The target is the stress-response A/B barrel domain-containing protein from Aspergillaceae.

Target sequence: MPVYHVVLFRLKQGVTPAQLANWTKISQAMVGQIPGLRSLKTNPPLPISVPRAKGFDMGLVAILDKKEDVAVYAAHPAHLEVHKLREELCEDTLAYDLEFEE

Starting minibinder sequence: SKNLSKEQKKLLNKIQKMLDILDDEKKAKKYIKKSPEAPILYGFYTNGKSMRKQGMSLKQIKKKLSDAAIRNMDLLMEIVEWLRNQ

Predicted complex (target, then binder):
């Protein structure tokens, strides 16, 4: 049963488009490095969503093969590098892991 | 260098012990499987195998991955706590 790993981020004041582009680039590069990571997409919310976004400025959706892959993903050194950058750029995060039947 | 707690040193030592046997896939996978921290060890194992395939020595891999674990120990300990509550 695949898992959708959903993360919402509030960015710190002063985060630049170049910083976000670099963060997006290394985040997407985790696909193919981390076993069980099928895909990863990250972007700002659509304008229609912003009034209800509670100040979250970026969203991430990753698809993992199974629930046991969540801990492998979180602890993988490739993800640890991305996580350090997240700590530099983000004021807050909200995360959900959703399991689905294929 | 960061001062590590006894628990944090124990996790680092487990990662390093697995990396010492990285080239013996059967032995390394058996060590990972029996550990409560199996998902953490497996992530380091796969990254270590990739570095090995790229031509890095075991000494270089152990140094680089130990440094990565130390820099991220707070997150790793959160994951250890999560695994305990499963």
């Amino acid at each position: 049963m695949p898992v959708y790993h959903v993360v919402l981020f509030r960015l710190k004041q002063g985060v630049t488009p170049a910083q976000l582009a670099n963060w997006t680039k290394i985040s997407q590069a985790m696909v193919g490095q981390i076993p069980g990571l099928r895909s990863l997409k990250t972007n700002p919310p659509l304008p229609i969503s912003v009034p209800r976004a509670k100040g979250f400025d970026m969203g991430l959706v990753a698809i993992l093969d199974k629930k046991e892959d969540v801990a492998v993903y979180a602890a993988h050194p490739a993800h640890l590098e991305v996580h350090k950058l997240r700590e530099e750029l983000c004021e807050d995060t909200l995360a959900y892991d959703l399991e689905f039947e294929e | 260098s960061k001062n590590l707690s006894k628990e944090q040193k124990k996790l680092l030592n487990k990662i390093q012990k697995m990396l010492d046997i990285l080239d013996d896939e059967k032995k390394a996978k058996k060590y990972i499987k029996k550990s409560p921290e199996a998902p953490i060890l497996y992530g380091f194992y796969t990254n270590g195998k990739s570095m090995r395939k790229q031509g890095m020595s075991l000494k270089q891999i152990k140094k680089k991955l130990s440094d990565a674990a130390i820099r991220n120990m707070d997150l790793l300990m959160e994951i250890v706590e999560w695994l305990r509550n499963q």

All structures and effects on binding are computed, not measured, and may be mistaken.

Once T46->S and L76->N are made, the binder is predicted to grip the target far more loosely than the starting design does. Binder T46 originally rests on target P35 and hydrogen-bonds to target H76, while binder L76 lies against target A75 and L80. The mutant cannot be placed reliably on the target. Both changes remove nonpolar surface, and either could be responsible. The starting sequence remains the working design.

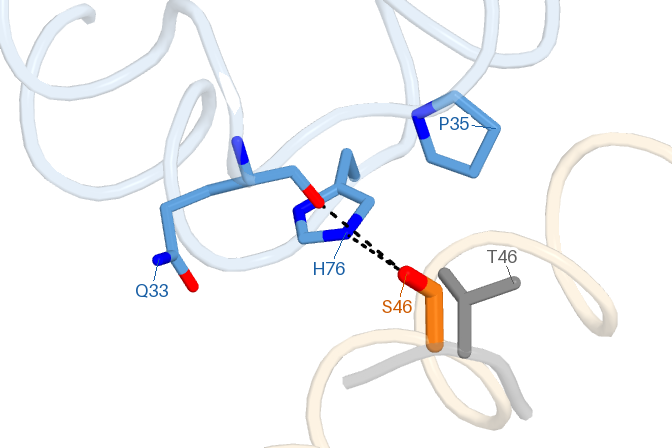
T46->S is shown near target Q33, P35 and H76, with the old side chain gray, the new one orange and target residues blue. The close-ups each come from a single predicted structure, whose polar contacts are dashed; some don't hold up in repeat predictions, and the text doesn't count them.

Modelling of F44->W with R71->H indicates essentially unaltered binding, and neither change is kept. Binder W44 retains the phenylalanine's contacts with target P77 and L80 and adds a hydrogen bond to the backbone of target A75. Binder position 71 only grazes target K84 with either side chain. Binder L65 loses contact with target P77, which may offset the new bond.

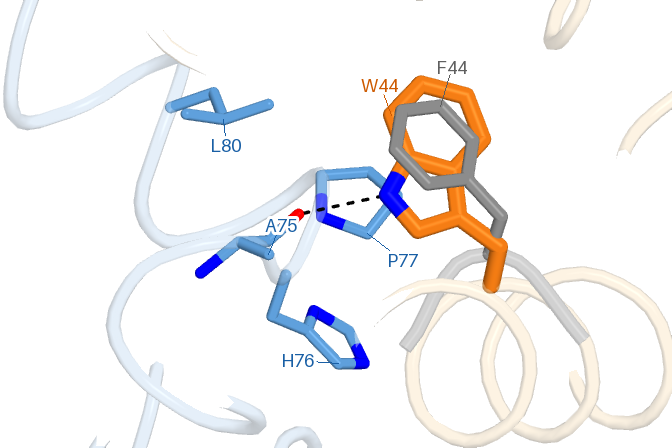
F44->W is shown with target A75, H76, P77 and L80.

The mutant carrying F44->Y and L75->H is expected to associate less readily than the working design. Binder position 44 moves from target P77 and L80 to A75, and position 75 gives up target L80 and H83 for a glancing contact with A74. The whole binder shifts: its Y42, T46 and N47 find new contacts, while its P39 and I40 lose theirs. Adding polar groups at two sites facing a leucine may disfavor the original arrangement. The pair is dropped.

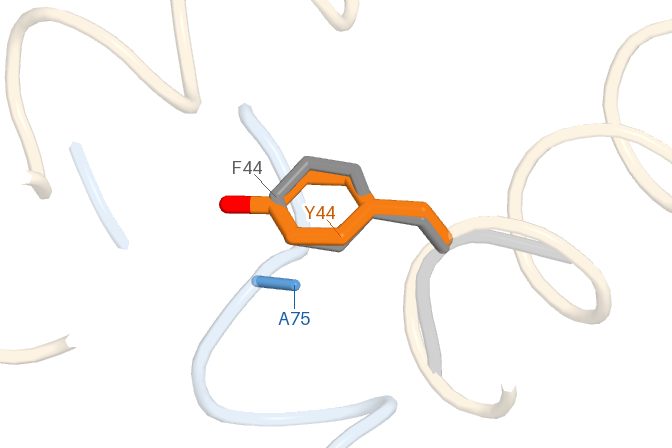
F44->Y is shown near target A75, with the old binder superimposed on the new pose.

With T46->G and N47->D, the predicted grip is far looser than that of the working design, which stands. The original residues both contact target H76, with binder T46 also reaching target P35 and binder N47 reaching target P77. No dependable bound structure emerges. Glycine removes a side chain and may destabilize the helix, but its effect cannot be separated from that of aspartate.

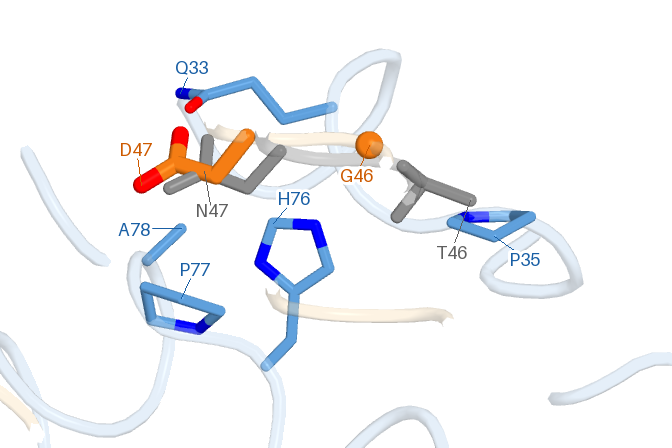
T46->G and N47->D are shown with target Q33, P35, H76, P77 and A78.

The computed result for G43->Y with N47->M is severely impaired binding, and both are discarded. Binder G43, in helix 3, lies just within reach of target V72, H76 and P77, and binder N47 rests on the latter two. The mutant's placement is uncertain. A tyrosine ring may not fit so close to the target, and losing polarity at position 47 could also contribute.

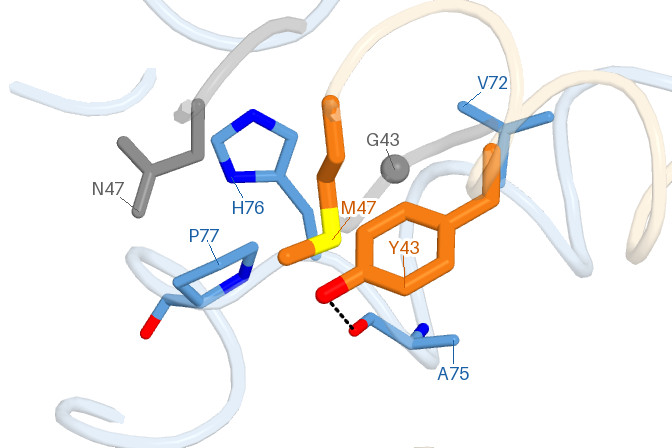
G43->Y and N47->M are shown with target V72, A75, H76 and P77.

The mutant combining A68->V and N72->H is predicted to associate more readily than the working design. In binder helix 4, A68 only brushes target L80, whereas V68 sits against target P77. Binder H72 keeps the asparagine's contacts with target L80 and K84, and adds hydrogen bonds to target E81 and the L80 backbone. Either the added nonpolar contact or the polar bonds could explain the gain. Both changes enter the working design.

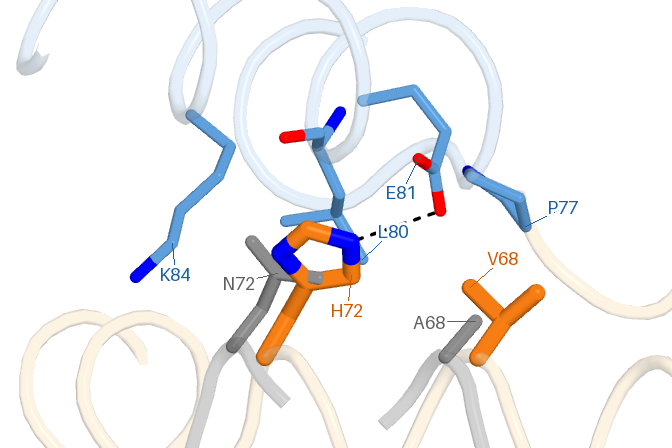
A68->V and N72->H are shown with target P77, L80, E81 and K84.

After Y42->N and I79->V, the binder is expected to hold the target far more loosely than the new working design does. Binder Y42 covers target P35 and V72, which asparagine scarcely reaches. Binder I79 spans target A74 and A75, but valine retains only A75. Binder R71 also comes near the similarly charged target K84. Reduced nonpolar packing is a likely cause, though neither change is isolated, and neither is kept.

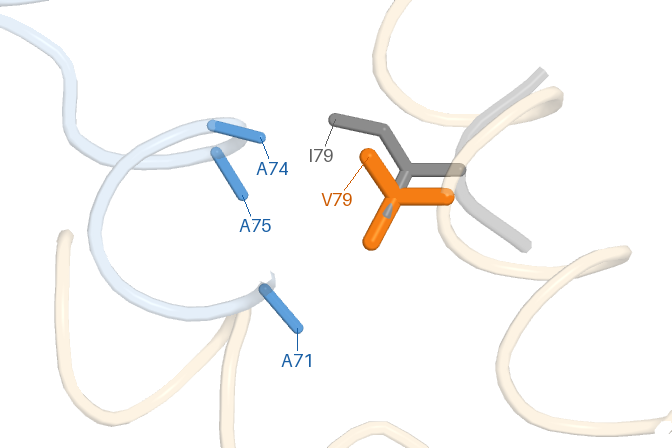
I79->V is shown with target A71, A74 and A75.

For N47->I alone, modelling gives impaired binding, so asparagine stays. Isoleucine contacts the same target residues, H76 and P77, while binder L65 loses touch with target P77. A branched, wholly nonpolar side chain may be a poor match for this site beside a histidine.

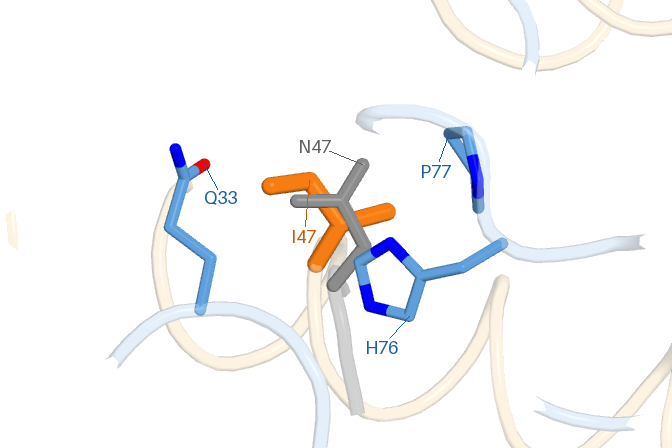
N47->I is shown with target Q33, H76 and P77.

The N47->E mutant is computed to associate more readily and becomes the working design. Glutamate rests on target H76 and P77 just as asparagine does. The only new feature is the approach of binder R71 to target K84, which should be repulsive, so the contacts do not explain the improvement.

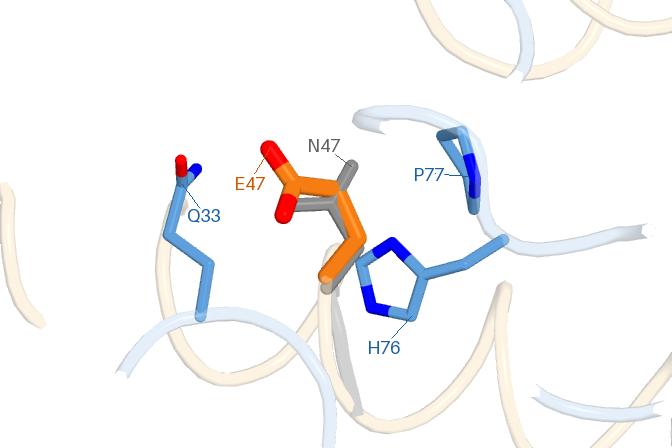
N47->E is shown with target Q33, H76 and P77.

Once R71->E and L75->F are made, the binder is predicted to grip more tightly than the working design does. Binder R71 forms a salt bridge with target E81 but lies close to the positive target K84; E71 forms a salt bridge with that lysine instead. Binder F75 keeps the leucine's contacts with target L80 and H83 and extends to H79. Better charge pairing and broader packing may both help, despite the loss of the hydrogen bond from binder H72 to target E81. Both changes are carried forward.

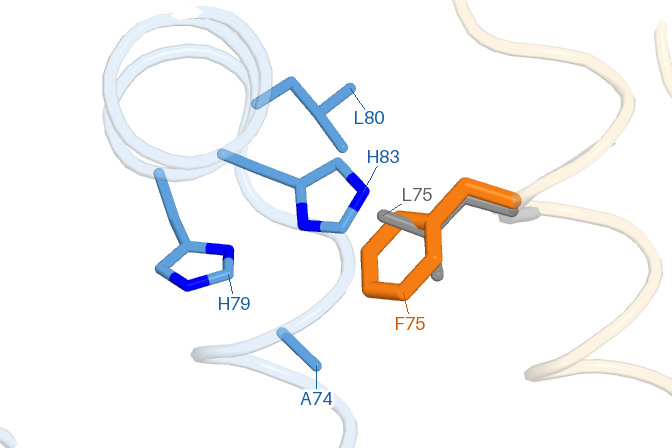
L75->F is shown with target A74, H79, L80 and H83.

Modelling of Y42->F with E47->K shows about the same binding, and the working design is retained. Binder position 42 still covers target P35 and V72, and position 47 still meets target H76 and P77. Unless the two effects cancel, this suggests that the tyrosine hydroxyl is dispensable and that position 47 does not require a negative charge.

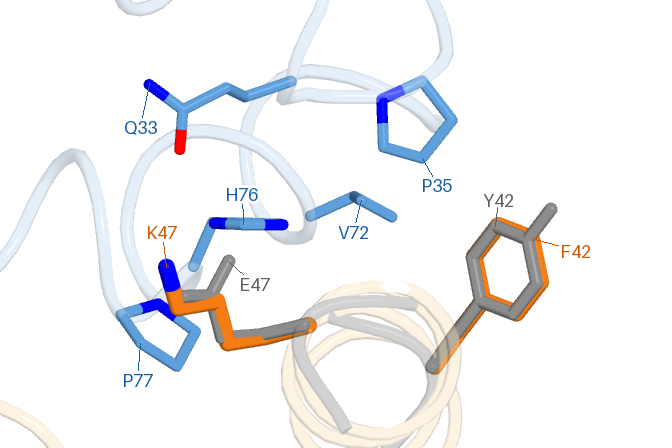
Y42->F and E47->K are shown with target Q33, P35, V72, H76 and P77.

The I40->V mutant is expected to associate about as readily as the working design and is not adopted. Both side chains reach target A75 from binder helix 3, so the extra carbon of isoleucine appears to add little.

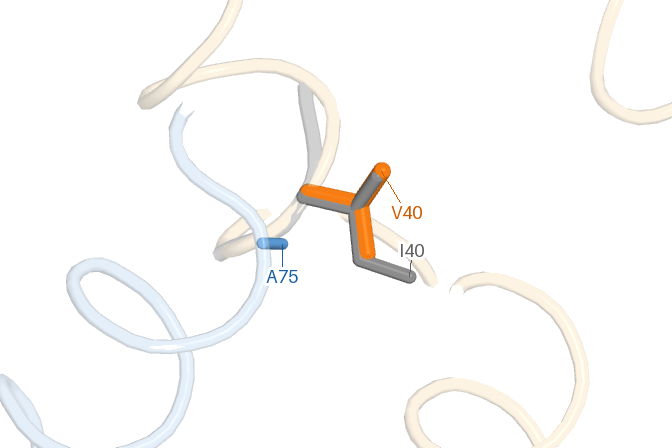
I40->V is shown beside target A75.

With I40->Y in place, the modelled grip is far looser, and isoleucine is kept. Tyrosine still contacts target A75, and binder L83 gains a contact with target A71. These contacts do not account for the large loss, although a bulky ring with a polar tip may be hard to accommodate here.

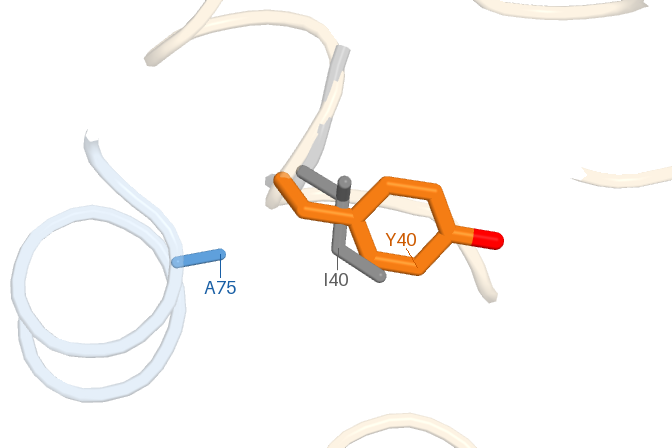
I40->Y is shown beside target A75.

The prediction for L76->S is strongly impaired binding, and the change is rejected. Binder L76 bridges target A75 and L80, whereas serine makes only marginal contact with L80. A small polar residue probably leaves this hydrophobic patch poorly covered, an interpretation that also fits the earlier mutant containing L76->N.

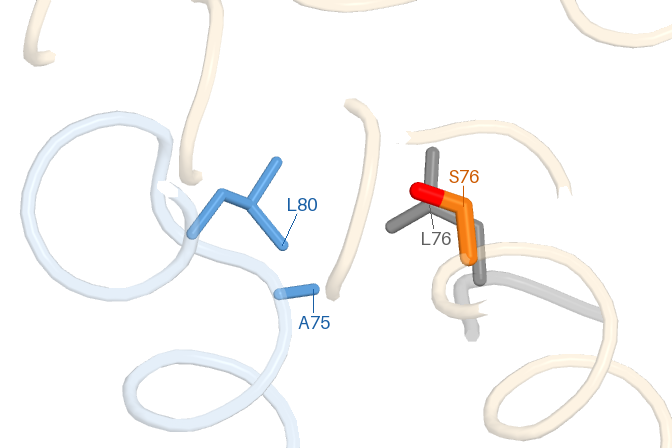
L76->S is shown with target A75 and L80.

The mutant with H72->I and I79->Y is predicted to associate far less readily than the working design, which is left unchanged. Beforehand, binder H72 lies against target L80 and K84, and binder I79 against target A74 and A75. Afterwards, the complex is too uncertain for contacts to be assigned. Tyrosine may crowd the two alanines, or isoleucine may be a poor substitute beside the lysine.

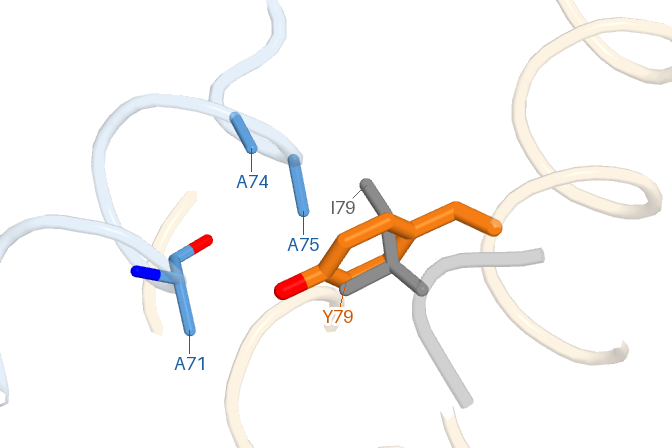
I79->Y is shown with target A71, A74 and A75.

Once G43->A and E47->S are made, the binder is expected to hold the target more tightly, and both join the working design. At this stage binder G43 makes a backbone hydrogen bond to target H76; A43 instead nestles against target V72, A75 and H76. Binder S47 keeps target P77 but gives up H76, and binder F75 gains target A74. A methyl group may fill a space too small for tyrosine while also favoring the helix, although serine could share the credit.

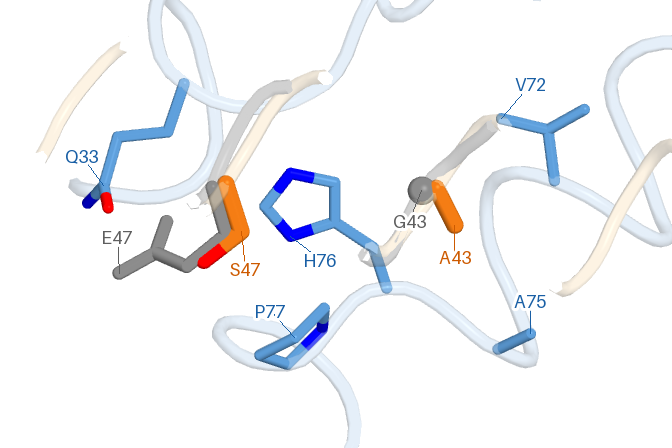
G43->A and E47->S are shown with target Q33, V72, A75, H76 and P77.

For I40->L, computed binding is essentially unaltered, and the change is not kept. Leucine contacts target A75 as isoleucine and valine do. The site appears to accept these aliphatic side chains about equally, in contrast to tyrosine.

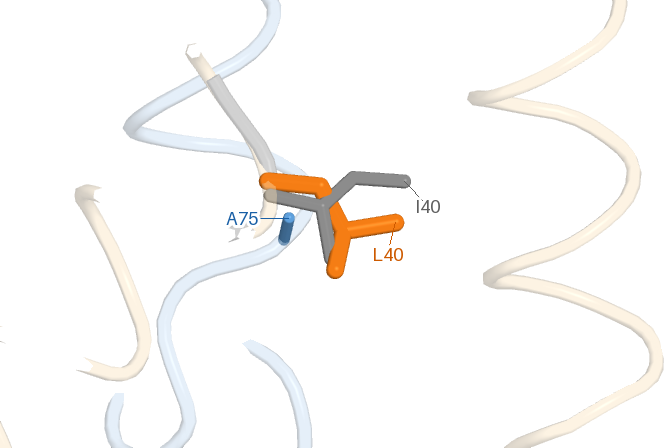
I40->L is shown beside target A75.

The best design overall carries G43->A, N47->S, A68->V, R71->E, N72->H and L75->F. It is predicted to bind far better than the starting design, and its interface is modelled with confidence.

Final sequence: SKNLSKEQKKLLNKIQKMLDILDDEKKAKKYIKKSPEAPILYAFYTSGKSMRKQGMSLKQIKKKLSDVAIEHMDFLMEIVEWLRNQ

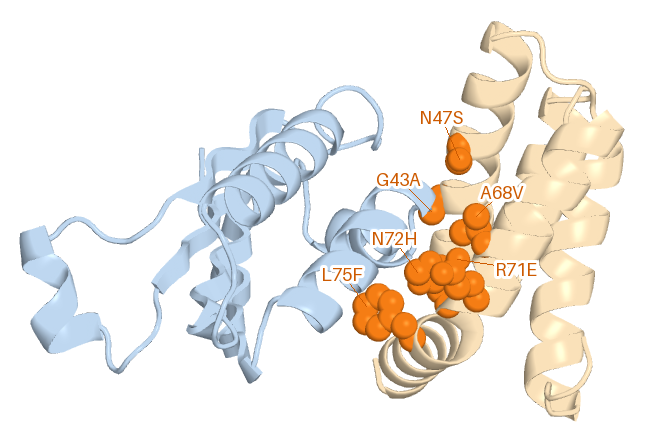
The whole final complex is shown with the target pale blue, the binder pale orange and the side chains that differ from the start as orange spheres.

The predictions favor a binder whose helices 3 and 4 present a closely fitted, mostly nonpolar face to the target's largely helical stretch from A71 to K84 and its loop residue P35. On binder helix 4, the clearest requirement is a hydrophobic residue such as L76 over target A75 and L80. Paired changes also support binder V68 against target P77, H72 beside target L80 and K84, F75 across target H79, L80 and H83, and I79 over target A74 and A75. An acidic residue at binder position 71, tested together with F75, complements target K84.

On binder helix 3, the favored designs have an aliphatic residue at 40, aromatic rings at 42 and 44, a small alanine at 43, and a threonine at 46 that hydrogen-bonds to target H76. Binder position 47 accommodates polar residues, including glutamate and, in paired changes, lysine or serine. The predictions argue directly against tyrosine at 40, isoleucine at 47 and serine at 76. With less certainty, because the changes come in pairs, they also argue against bulky rings at 43 or 79, smaller side chains at 42 or 46, and more polar replacements for the hydrophobic residues at 44 and 75.